A methionine, set in a β-strand between an arginine and a threonine, marked the site examined on the FeoA domain protein from Chloracidobacterium.

Target sequence: MKRWLAALRPSSATSATPQTLADVPAGERVRVRRLLDMDGAETLRERGLCETSEVRVIADGDPLVCSVLGVRMTLNRHTAQGILVERLP

Starting minibinder, 68 residues: SSEEEIEKLKELLKKYLGDEYDEKYEEAVENMKNGGIFKIAIPEDLSDEQLKEWKNIVGKLMKILENQ

All structures and binding effects described here were computed, not measured. Each candidate carried replacements in the template, the best design so far, and was compared with it. Residues belong to the binder unless assigned to the target. The first template, the starting design, could not be placed reliably on the target.

When K55R+G59A was made, the binder was predicted to bind worse. Both replacements lay in helix 3, one keeping a positive charge and the other adding a methyl group. Neither design had a dependable pose, so contacts could not explain the loss.

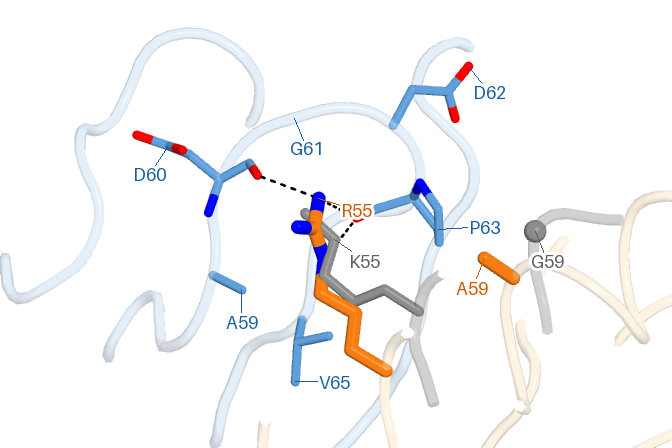
K55R+G59A with target residues A59, D62, P63 and V65; old side chains are gray, new ones orange and target residues blue. Throughout, dashed lines are the polar contacts of just the one model drawn; the text counts only contacts that most of the models share.

E66V appeared inconsequential for predicted binding. Exchanging an acid near the end of helix 3 for a small hydrophobic side chain left the placement uncertain, and E66 was retained.

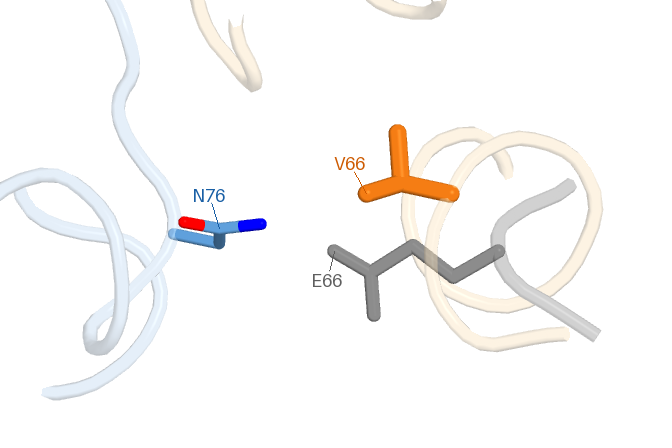
E66V with target residue N76.

The modelled grip of the K55L variant loosened. Leucine removed a charge from helix 3 while remaining well suited to a helix, but no credible interface emerged to account for the decline.

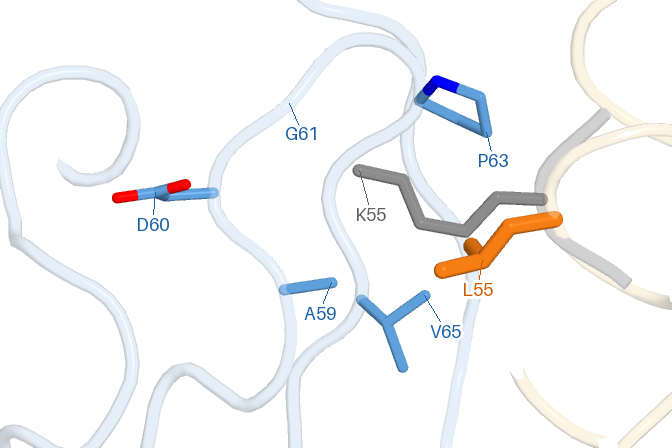
K55L with target residues A59, D60, P63 and V65.

On assessment, F38V+M62L seemed neutral for computed binding. The pair removed an aromatic ring from a loop and put a branched side chain in helix 3. The pose remained unresolved, and neither replacement was kept.

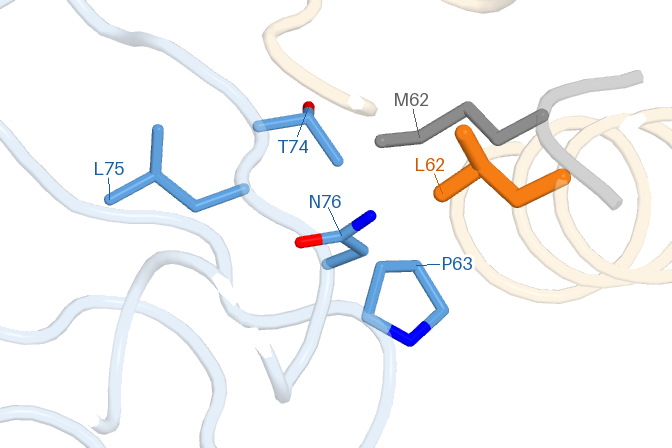
M62L with target residues P63, T74, L75 and N76.

L51Y was of interest because it impaired predicted binding. Tyrosine brought a ring and a polar hydroxyl to an aliphatic position in helix 3. Without a reliable pose, the effects of bulk and polarity could not be separated.

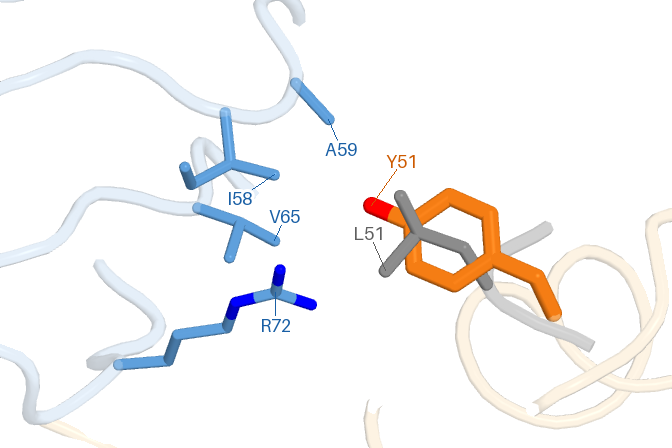
L51Y with target residues I58, A59, V65 and R72.

With N31K+V58L, the binder was expected to bind worse. Helix 2 gained a positive charge and helix 3 a longer hydrophobic side chain. No trustworthy contacts showed which was responsible.

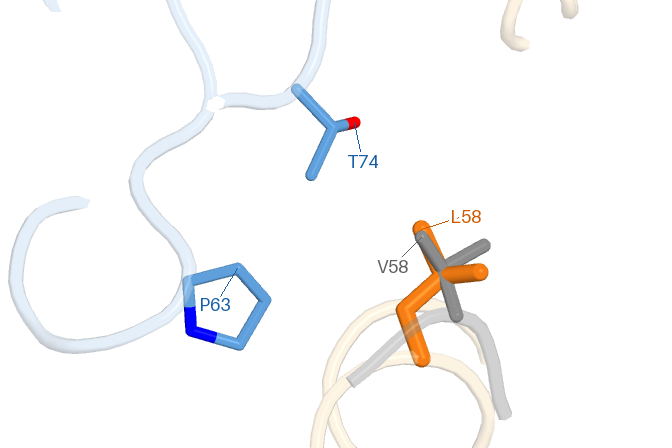
V58L with target residues P63 and T74.

N31L+F38Y appeared to make no difference to modelled binding. A hydrophobic residue in helix 2 and a hydroxyl on the loop's aromatic ring did not settle the binder on the target, and the template was unchanged.

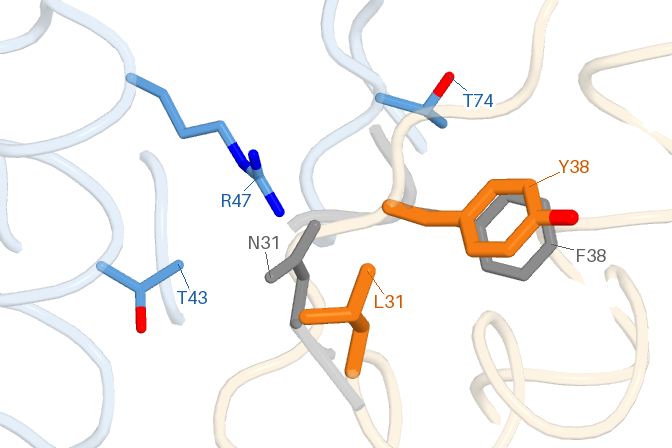
N31L+F38Y with target residues T43, R47 and T74.

The predicted hold of the K55F variant weakened, again with no secure placement. Aromatic and aliphatic replacements had now both fared worse than lysine, suggesting that added hydrophobicity at this position was unhelpful.

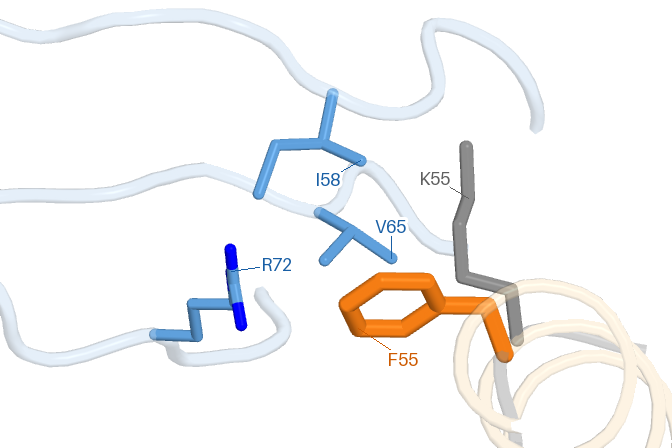
K55F with target residues I58, V65 and R72, the old binder superimposed on the new pose.

A brief look at N34D suggested no change in predicted binding. Aspartate preserved the size of this loop residue while adding a negative charge. The binding mode stayed undefined, and asparagine was kept.

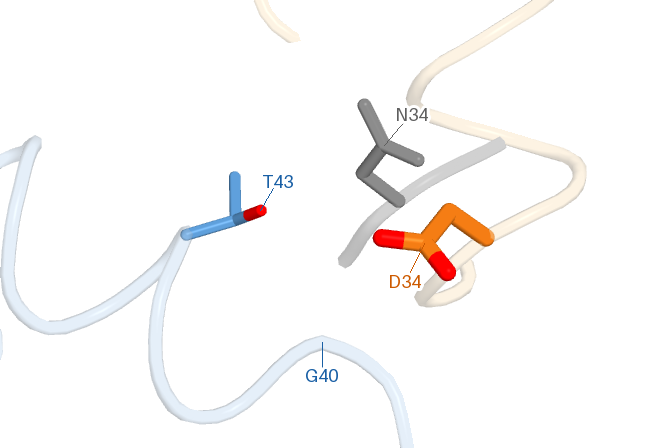
N34D with target residues G40 and T43.

G35E+V58D merited attention because it reduced computed binding. Acids replaced a flexible loop glycine and a hydrophobic valine in helix 3. Either could have disturbed the fold, although no dependable contacts supported that inference.

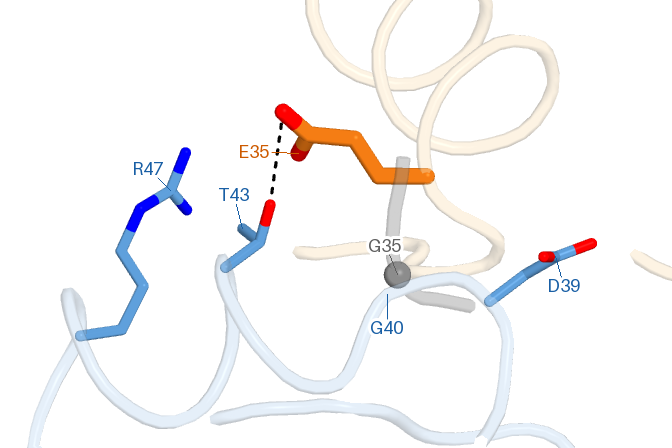
G35E with target residues D39, G40, T43 and R47.

Once I42R+K55R was introduced, the binder was predicted to bind less well. A hydrophobic loop residue became long and charged, and the pose remained doubtful. Both candidates containing K55R had lost ground, but neither isolated it.

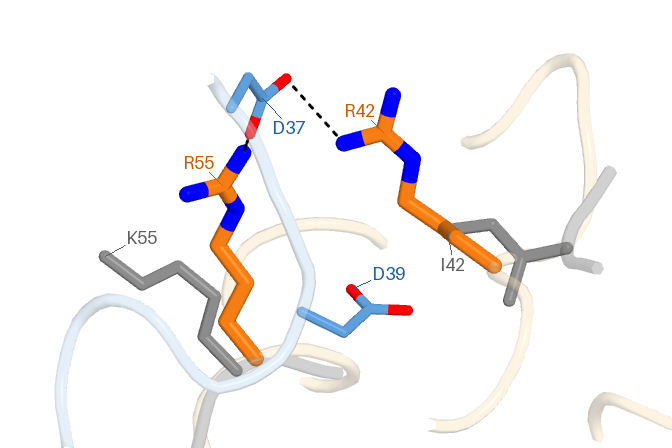
I42R+K55R with target residues D37 and D39, the old binder superimposed on the new pose.

V58H appeared detrimental to modelled binding, with no reliable contacts to interpret. Leucine, aspartate and histidine at this position had all occurred in poorer candidates. That suggested a preference for compact valine, although only histidine was tested alone.

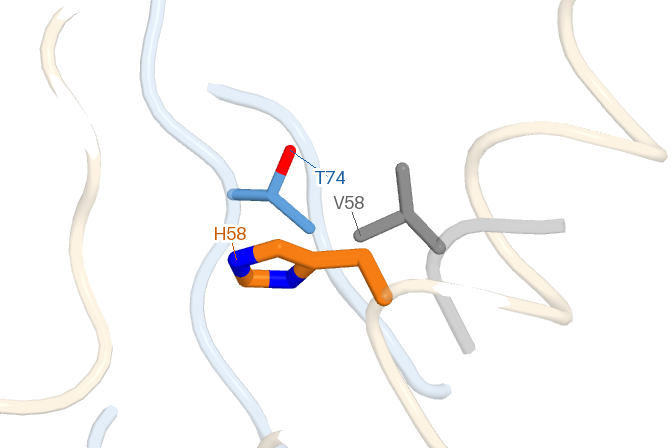
V58H with target residue T74.

The predicted grip of the K39I variant tightened greatly. Whereas the lysine design had no settled position, this binder docked with I39, in strand 1, against target residues L44, R47, M73 and L75. The leucines and methionine offered a hydrophobic patch where lysine would probably have been costly to bury, particularly beside the target's positively charged R47. Isoleucine is nonpolar, and its β-branched shape also favors a strand conformation. This candidate became the template.

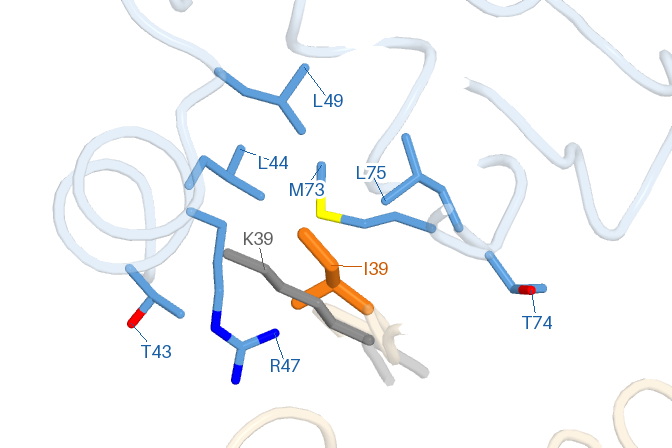
K39I with target residues L44, R47, M73 and L75, the old binder superimposed on the new pose.

On evaluation, F38W seemed to hurt predicted binding. F38 had rested against target N76 and hydrogen-bonded through its backbone to target N76 and T79. Tryptophan kept the N76 interactions but lost the bond to T79, and the G35 backbone lost its bond to target H78. The larger ring may have shifted the loop at a cost that new packing of I37 against target G40 and L44 did not repay. F38 was retained.

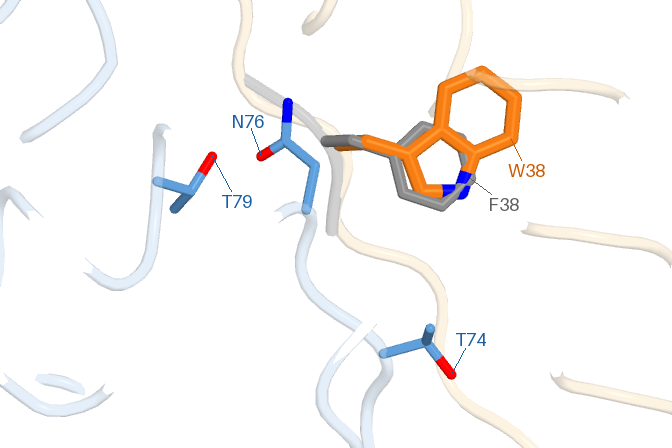
F38W with target residues T74, N76 and T79.

I40M was of interest because it improved computed binding. Both isoleucine and methionine paired with target T74 through a backbone hydrogen bond, so the contacts of this strand position did not explain the gain. Nearby, F38 began to pack against the same threonine, possibly because the unbranched methionine allowed a closer fit. I40M joined K39I in the template.

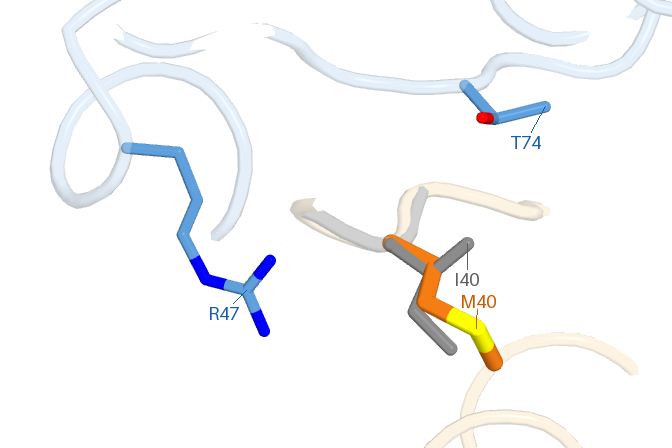
I40M with target residues R47 and T74.

When L51F+M62S was made, the binder was predicted to bind better. L51 had contacted only target V65, whereas phenylalanine also reached target A59 and R72. M62 had lain against target P63 and N76, but the small serine merely grazed N76. Elsewhere, I42 gained packing against target V65, K63 a salt bridge with target D62, and E66 a hydrogen bond to target N76. In exchange, F38 lost its contact with target T74, and K55 lost its packing against target P63 and its hydrogen bond to the backbone of target D60.

More bulk near one end of helix 3 and less near the other may have reseated the helix, but neither replacement could be credited alone. L51Y had fared poorly in the starting design, so a ring was not sufficient in itself; the hydroxyl or the different template may have mattered. Both replacements were carried forward.

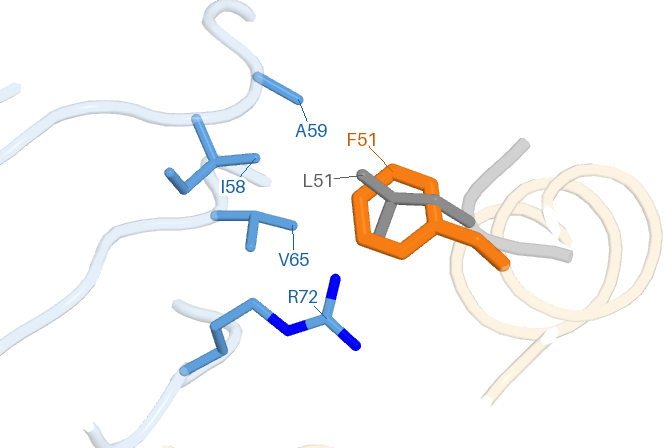
L51F with target residues I58, A59, V65 and R72.

G59T appeared harmful to predicted binding. Glycine had only brushed target P63, and threonine packed against it, but I37 lost contact with target G40 and K55 with target A59. The added bulk may have wedged the surfaces apart, and G59 was kept.

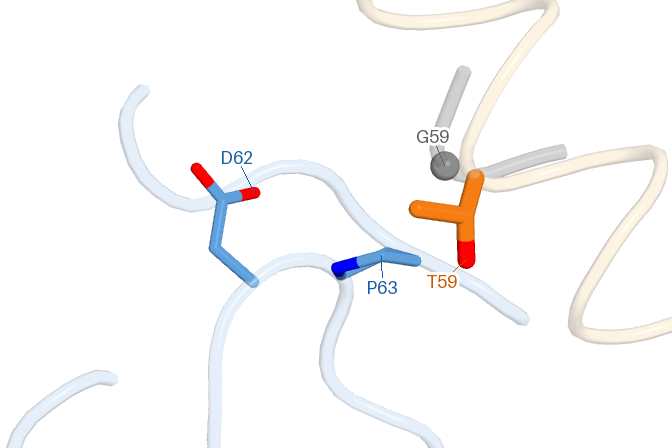
G59T with target residues D62 and P63.

The best design overall was K39I+I40M+L51F+M62S, which had a confidently modelled interface and was predicted to bind far better than the start.

Final sequence: SSEEEIEKLKELLKKYLGDEYDEKYEEAVENMKNGGIFIMAIPEDLSDEQFKEWKNIVGKLSKILENQ

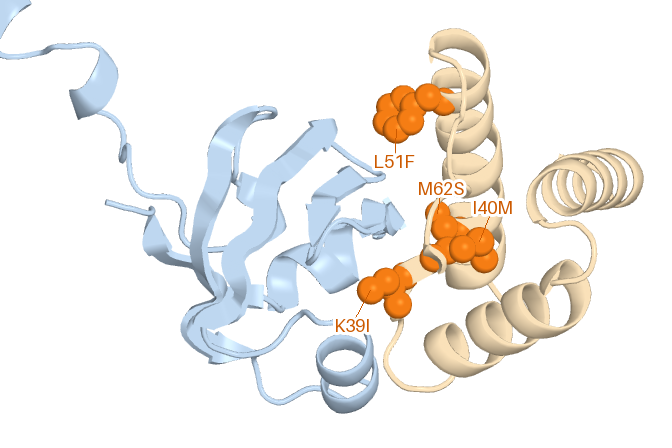
The final complex, with the target pale blue, the binder pale orange and side chains that differ from the start as orange spheres.

The predictions favored, above all, a hydrophobic side chain at binder position 39, with isoleucine in place of lysine against target L44, R47, M73 and L75. Around it, the backbones of F38, M40 and I42 paired with target N76, T74 and R72, respectively, and methionine was preferred to isoleucine at 40. Nonpolar I37 and I42 extended the packing on either side, while the G35 and G36 backbones bonded to target H78 and N76.

In helix 3, the favored arrangement combined phenylalanine at 51, over target A59, V65 and R72, with a small serine at 62. K55 lay against target A59 and V65, and target T74 received a hydrogen bond from W54 and packing from V58. Complementary polar residues completed the interface: E27 and K63 formed salt bridges with target R47 and D62, and E66 bonded to target N76.

The predictions disfavored extra bulk in the form of tryptophan at 38 or threonine at 59. With less structural support, because those candidates lacked reliable poses, they also argued against tyrosine at 51, leucine or phenylalanine at 55 and histidine at 58. Charges at 35, 42 and 58 occurred only in paired replacements, but each accompanied weaker predicted binding.